Fitting a minibinder to the loops of a DUF4325 domain

A glycine-rich surface offers a binder few side chains to grip. Much of what it exposes is backbone, whose polar groups need new partners when water is displaced. The site considered here, on a DUF4325 domain-containing protein from Pseudomonadota, combines two such loops with helices bearing charged and nonpolar side chains.

The target sequence is: MYQIKIAKDFSRTPGGRHKRLGPASGEEFRDVLVQTLKMHPNENIEIIFDGAEGYGSSFLEEAFGGLVRLNLFPDNIIRDRLILTANSPDFETYVSETKQYIRDAISRKSIRR

The starting binder, a three-helix design of 78 residues, is: SREELRRRMEEGLEDFREEMERSPGFDESYLRALVKDFVEFYAGELEEGDEEFLRELLRNIERDYRVHQRRKRAEAAQ

Predicted structure:
């Protein structure tokens, strides 16, 4: 299983939504996810949330909801192969929020079809 | 352009305001870290007048944080 610890491998302080507006953006992490899925096509990818200062809702929605919207991977690959991990209650809230953004993005595609 | 740079900075900080309102874990340490990274991100684009503009934006968001924290404490005490 390939692992990404966001705080170690990306940023201890994830920022806002867009690359052009600030550092460590959701768009930037979305690019990391795309590259990781391409480089590890037959592995689960564990995303570890612990250790960061925090996560903005716009960061999480763009990185993960935006990943679904790019339509570069089947929805089941994104839903099932990304293993979102948190070891404390504070970070479990972010994981739950992120799972909802993935589900919402998938649902919106189904409705618009 | 200078007007576009300033608009970009304003838009970028709006995400911090939104997170401040939504996240119970948003604390002063996180805000300070975000501000530091934000200043570093724009450092190479700033001219003298832009530094003062950015500094004022940062004062405003720190003030908004303090107001938000007071409101949260008042609501929790009810």
């Amino acid at each position: 299983m390939y692992q990404i610890k966001i705080a170690k491998d990306f940023s201890r302080t994830p920022g806002g939504r867009h690359k052009r507006l600030g550092p460590a953006s959701g768009e930037e992490f979305r690019d990391v996810l795309v590259q990781t899925l391409k480089m590890h096509p037959n592995e689960n990818i564990e995303i570890i949330f612990d250790g960061a200062e925090g996560y903005g809702s716009s960061f999480l929605e763009e990185a993960f909801g935006g990943l679904v919207r790019l339509n570069l991977f089947p929805d089941n690959i994104i839903r099932d192969r990304l293993i979102l991990t948190a070891n404390s209650p504070d970070f479990e809230t972010y994981v739950s929020e992120t799972k909802q953004y993935i589900r919402d993005a998938i649902s919106r595609k189904s409705i618009r079809r | 352009s200078r007007e576009e740079l300033r608009r970009r900075m304003e838009e970028g900080l709006e995400d911090f305001r939104e997170e401040m309102e939504r996240s119970p874990g948003f604390d002063e340490s996180y805000l300070r870290a975000l501000v530091k990274d934000f200043v570093e991100f724009y450092a190479g684009e700033l001219e003298e007048g832009d530094e003062e503009f950015l500094r004022e934006l940062l004062r405003n968001i720190e003030r908004d944080y303090r107001v938000h924290q007071r409101r949260k404490r008042a609501e929790a005490a009810q």

All structures and changes in binding described here are computed, not measured. Every mutation is in the binder, and each mutant is compared with the template, the best design up to that point.

1. The mutations R8F and D37Q are predicted to loosen the binder's hold. In the template, Arg8 of helix 1 hydrogen-bonds to the backbone of target Arg20, despite their like charges, and packs against target Leu21. Asp37 of helix 2 hydrogen-bonds to target Thr13. Phenylalanine cannot replace arginine as a donor, but the mutant has no reliable pose and either change could be responsible.

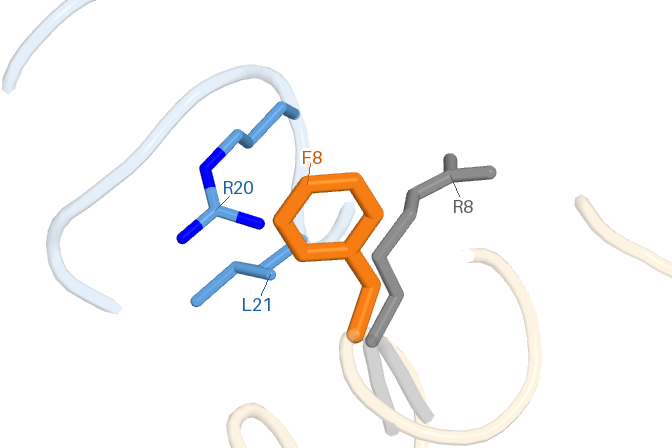
R8F overlaid on the template's pose, with the old side chain gray, the new one orange, and target Arg20 and Leu21 blue. Throughout, dashed lines are the polar contacts of just the one model drawn; the text follows the consensus of the predictions, so the two can differ.

2. After G12Y and Y42V, the modelled interface is plausibly much less stable. Binder Gly12 grazes target Leu21, while binder Tyr42 packs against that leucine and hydrogen-bonds to its backbone. No dependable complex emerges. A ring at position 12 may crowd the leucine, and valine at 42 lacks both reach and a hydroxyl.

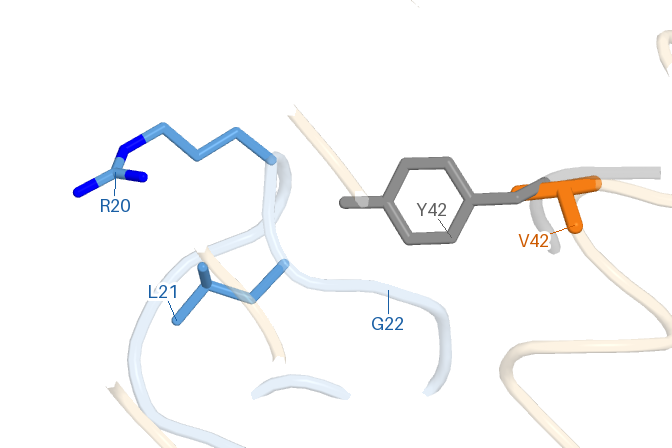
Y42V beside target Arg20, Leu21 and Gly22.

3. Following S29L and Y42F, the complex shows impaired predicted binding. Binder Ser29 hydrogen-bonds to target Glu53, which leucine only brushes. Binder Phe42 still packs against target Leu21 but loses the backbone bond, and binder Phe41 slips off that leucine. Removing two bonded hydroxyls probably explains the cost, though their shares are unknown.

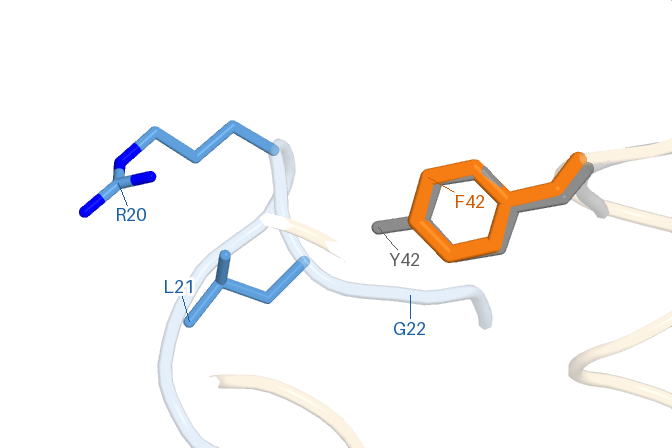
Y42F with target Arg20, Leu21 and Gly22.

4. With E19T and Y30N, the computed hold is looser. Binder Glu19 packs on target Gly56 and bonds to the Ser57 backbone; threonine bonds to the Gly56 backbone instead. Binder Tyr30 bonds to the backbone of target Pro14 and Gly54, whereas asparagine engages only Glu53. The shorter side chains apparently span the loops less well, even though binder Arg22 gains contacts with target Tyr55 and Gly56.

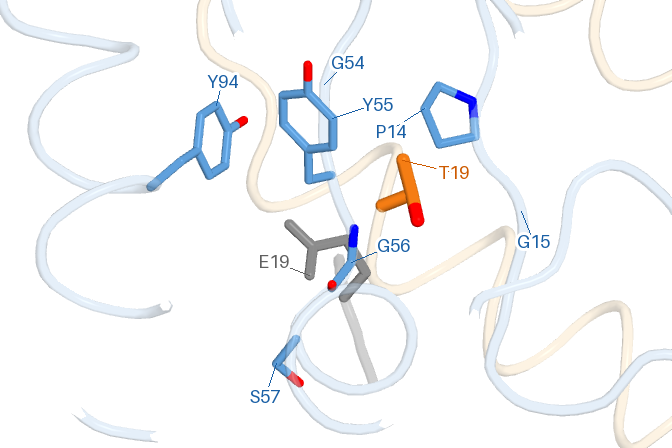
E19T among target Pro14, Gly54, Tyr55, Gly56 and Ser57.

5. The interface after D37A is plausibly more stable in the prediction. Binder Asp37 gives up its hydrogen bond to target Thr13, and alanine makes only glancing contact with target Pro23. A carboxylate is costly to strip of water, and one hydrogen bond may not repay that cost. This mutant becomes the template.

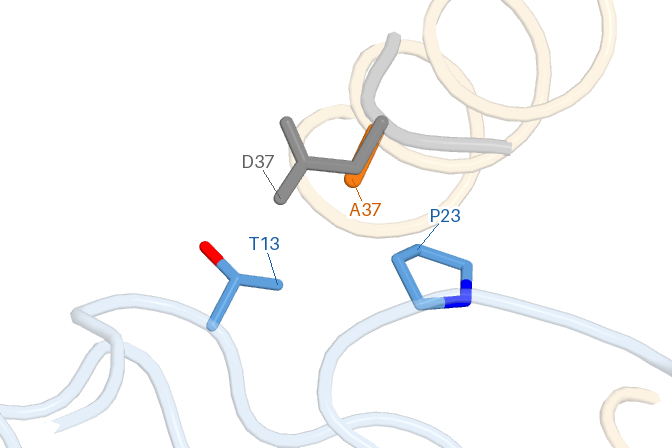
D37A between target Thr13 and Pro23.

6. Following E19V, L34V, A37P and Y42F, predicted binding is severely impaired. In this template, Glu19 bonds to target Ser57 and Ser58, Leu34 packs on target Thr13, and Tyr42 bonds to target Leu21. The mutant, which cannot be placed reliably, removes both bonding groups, shortens the leucine and puts a helix-disrupting proline in helix 2. Any of these might contribute.

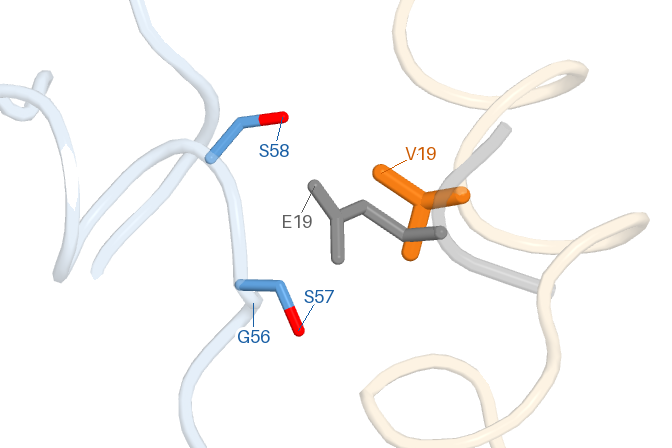
E19V overlaid on the template's pose near target Gly56, Ser57 and Ser58.

7. A33G and H68V together give a much tighter predicted hold. Binder Ala33 packs against target Thr13 and Glu53, whereas glycine merely skims Thr13. Position 68, in helix 3, makes no lasting target contact with either side chain. Losing a methyl may let helix 2 sit closer, or valine may help the fold; the contacts do not say. Both mutations enter the template.

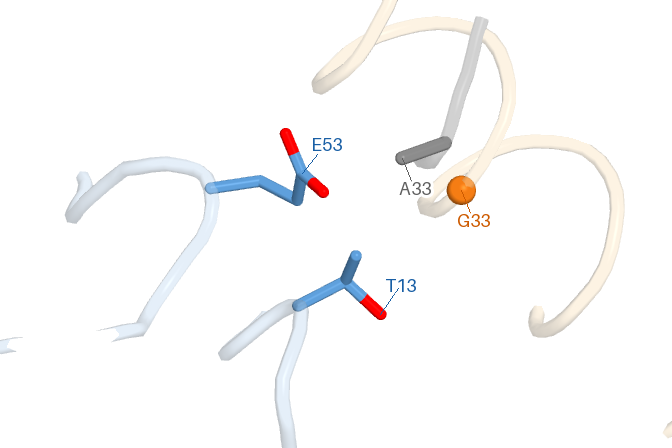
A33G next to target Thr13 and Glu53.

8. After E19N and G25I, the predicted interface is plausibly far less stable. The shorter, neutral binder Asn19 trades the bonds to target Ser57 and Ser58 for one to the Gly56 backbone, and binder Ile25 reaches target Phe91. The pose shifts: binder Asp15 and Glu18 gain contacts, but Ser29 releases target Glu53 and Tyr30 loses packing on target Gly54 and Tyr55. The new contacts seem a poor exchange.

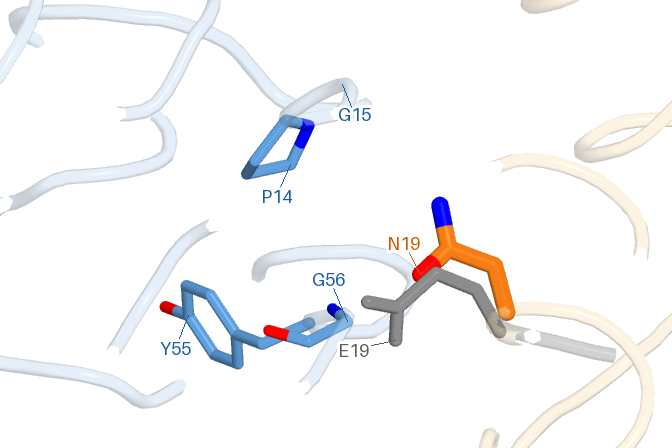
E19N near target Pro14, Gly15, Tyr55 and Gly56, with the old binder overlaid on the new pose.

9. Following A37V and F41K, computed binding is greatly impaired, and the binder's position is uncertain. The ring of binder Phe41 lies across the target from Arg20 to Pro23. Lysine replaces that broad nonpolar face with a flexible cation near an arginine, a likely penalty. Valine may also crowd target Thr13 and Pro23, which binder Ala37 only grazes.

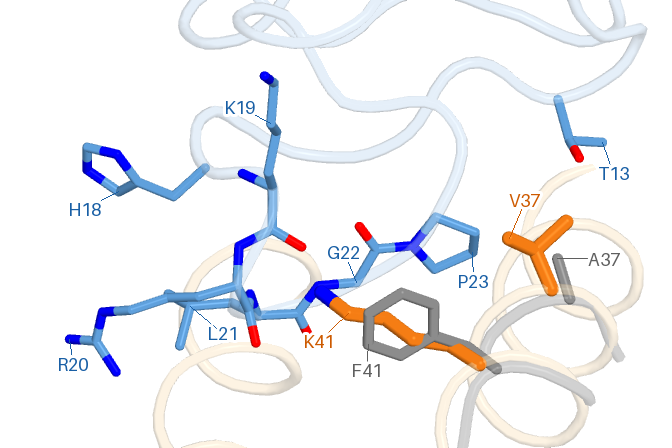
F41K and A37V overlaid on the template's pose beside target Thr13 and Arg20 through Pro23.

10. The mutation S23N makes the predicted hold much looser. Ser23, in the binder's loop, lightly touches target Tyr55 through Ser57; asparagine reaches target Tyr94 and hydrogen-bonds to it. Meanwhile binder Glu19 loses its bonds to target Ser58, and binder Tyr30 switches its backbone bond from target Pro14 to Gly54. In this setting, the rearrangement apparently costs more than the new bond supplies.

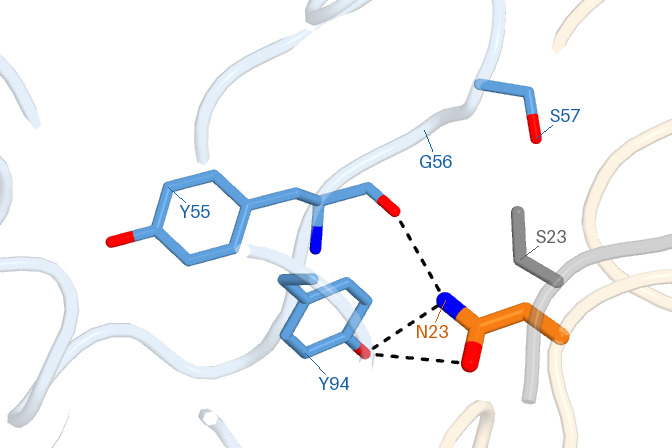
S23N with target Tyr55, Gly56, Ser57 and Tyr94.

11. The modelled interface after E19M and F41N is plausibly much less stable, with no trustworthy pose. Methionine at binder position 19 keeps length but lacks a carboxylate for target Ser57 and Ser58. Asparagine at 41 offers a small polar group where a ring covered target Arg20 through Pro23. Both look mismatched, and their effects cannot be separated.

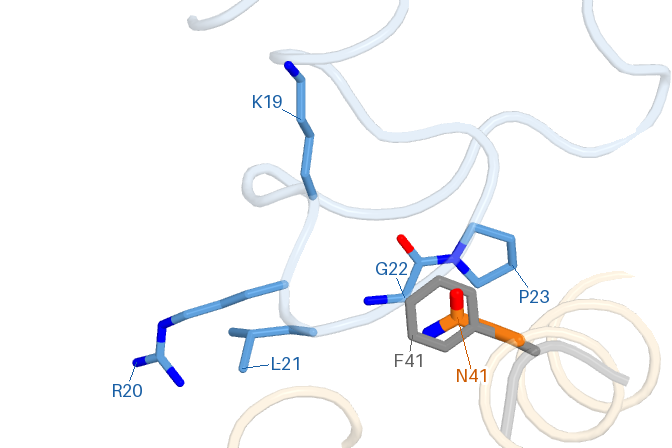
F41N overlaid on the template's pose along target Lys19 through Pro23.

12. Following R8Y and Y42I, predicted binding is sharply impaired and no clear arrangement results. Binder Arg8 and Tyr42 both pack on target Leu21, and they bond to the backbone of target Arg20 and Leu21, respectively. Tyrosine at 8 is stiffer than arginine and isoleucine at 42 has no polar tip, so both bonds may be forfeited.

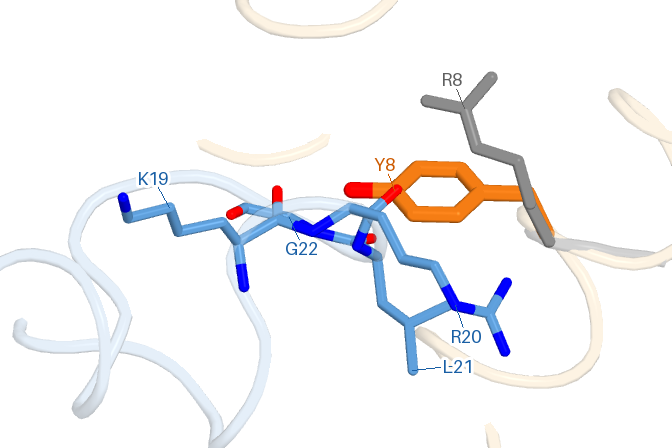
R8Y overlaid on the template's pose by target Lys19, Arg20, Leu21 and Gly22.

13. With E19K and L34V, the expected hold is far looser. Binder Glu19 probably accepts hydrogen bonds from the backbone NH groups that begin the target helix at Ser57 and Ser58, a role lysine cannot fill. Valine at binder position 34 may also fall short of target Thr13. The mutant's pose is too uncertain to confirm either idea.

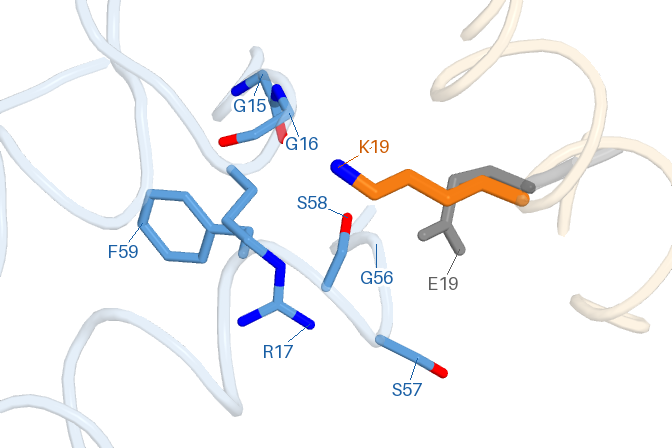
E19K overlaid on the template's pose near target Gly15 through Arg17 and Gly56 through Phe59.

14. After D15E and E18R, the computed interface is plausibly more stable. In this template Asp15 only brushes the target, whereas Glu15, one methylene longer, packs on target Gly16 and bonds to the Arg17 backbone. Binder position 18 has no persistent contact before or after. Added reach may help, though Asp15 makes those same contacts in some earlier designs and Arg18 could act indirectly. Both mutations are kept.

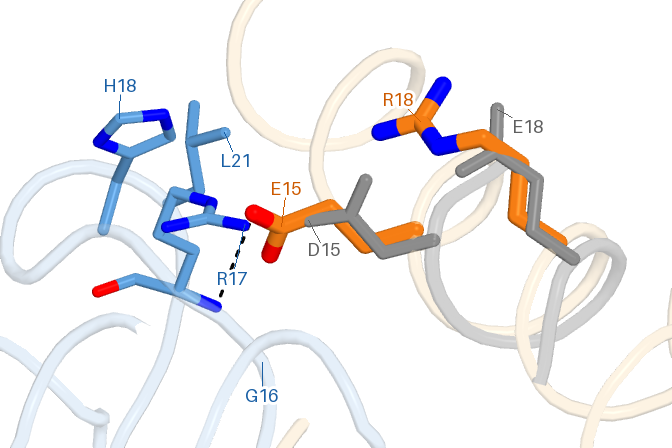
D15E and E18R near target Gly16, Arg17, His18 and Leu21.

15. Following E19K and S29L, predicted binding is heavily impaired, without a settled pose. The binder's charge is again reversed opposite target Ser57 and Ser58, and the hydroxyl that bonds to target Glu53 is removed. This fits a need for an acid at position 19, without isolating it.

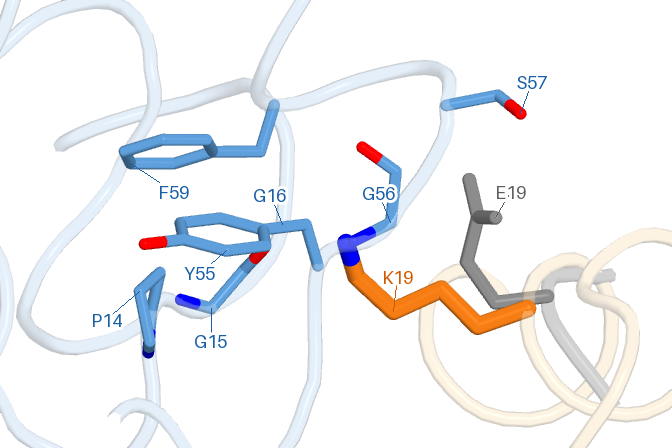
E19K overlaid on the template's pose by target Pro14 through Gly16 and Tyr55 through Ser57.

16. G25L leaves the predicted hold neither tighter nor looser. Binder Gly25 scarcely meets target Tyr94, while leucine packs against both Tyr94 and Asp90. Binder Arg22 gains a salt bridge with target Glu97, and binder Glu19 moves a hydrogen bond from target Ser58 to Ser57. The gains may be offset by losing glycine's flexibility in the loop. The template is unchanged.

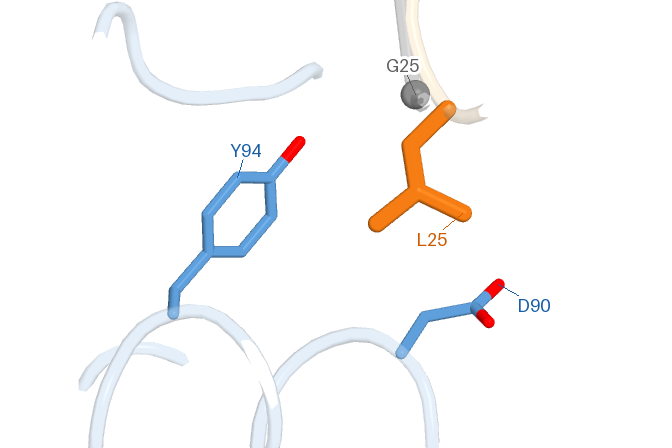
G25L against target Asp90 and Tyr94.

17. The predicted interface after S23N, G25L, G44P and I61L is plausibly more stable. Binder Asn23 bonds to target Tyr94 and the Tyr55 backbone, and binder Leu25 packs on target Asp90 and Tyr94. Binder Tyr30 also gains a Tyr55 backbone bond, although it leaves target Thr13 and binder Glu19 releases target Ser58. Binder positions 44 and 61 make no sustained target contact. Neither S23N nor G25L helped alone, so they may cooperate, or depend on the other changes. All four join the template.

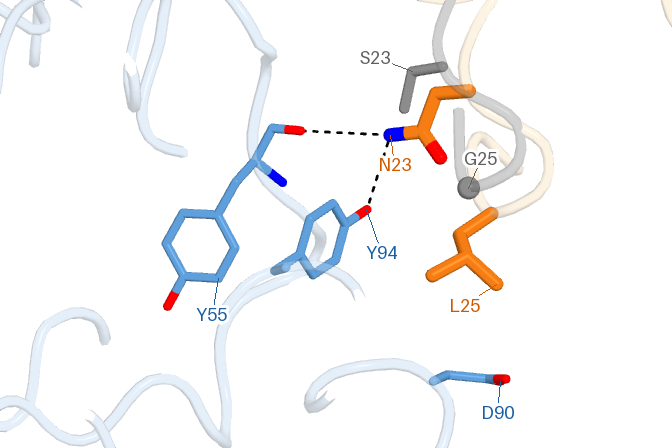
S23N and G25L with target Tyr55, Asp90 and Tyr94.

18. Following S29K, the complex shows essentially unchanged predicted binding. Lysine replaces binder Ser29's hydrogen bond to target Glu53 with packing and a salt bridge, and binder Asp27 no longer sits close to that acid. However, the new cation approaches target Arg12, and repulsion may cancel the benefit. The template keeps serine.

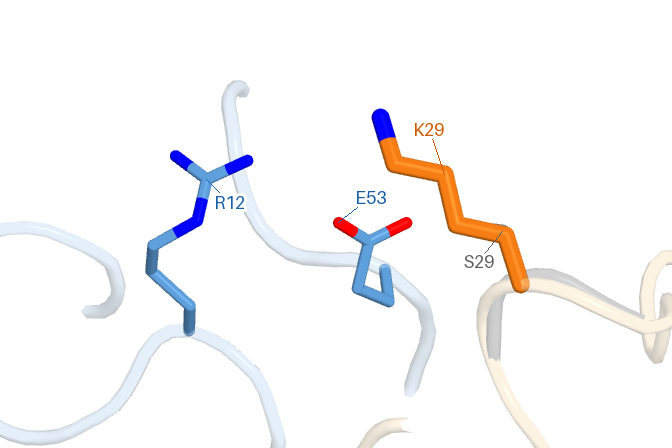
S29K between target Arg12 and Glu53.

The best design is mutant 17, predicted with a confident interface and much better binding than the start. It carries D15E, E18R, S23N, G25L, A33G, D37A, G44P, I61L and H68V.

Its sequence is: SREELRRRMEEGLEEFRREMERNPLFDESYLRGLVKAFVEFYAPELEEGDEEFLRELLRNLERDYRVVQRRKRAEAAQ

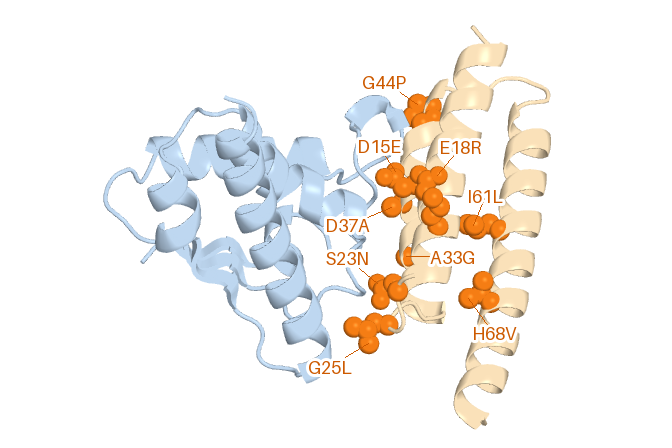
The final complex, with the target pale blue, the binder pale orange and side chains that differ from the start as orange spheres.

The predictions favor a binder that hydrogen-bonds to this target's exposed backbone and packs closely around those bonds. Along target Arg20 to Pro23, that means a long donor at binder position 8 (Arg), an acid at 11 to pair with target Arg20, a nonpolar ring at 41 and a hydroxyl-bearing ring at 42. Binder Glu15 serves the backbone of target Arg17, Glu19 that of Ser57, and Tyr30 that of Tyr55 and Gly56. Binder Arg22 pairs with target Glu97, and position 29 suits a donor, serine or lysine, for target Glu53. Binder Asn23 and Leu25 are favored around target Tyr94 only as part of a combination, and small residues at 33 and 37 suit the approach to target Thr13.

The predictions disfavor an aspartate at binder position 37, loss of the carboxylate at 19, and replacement of Arg8, Tyr30, Phe41 or Tyr42. Only the first of these rests on a single mutation; the others are inferred from mutants with several changes.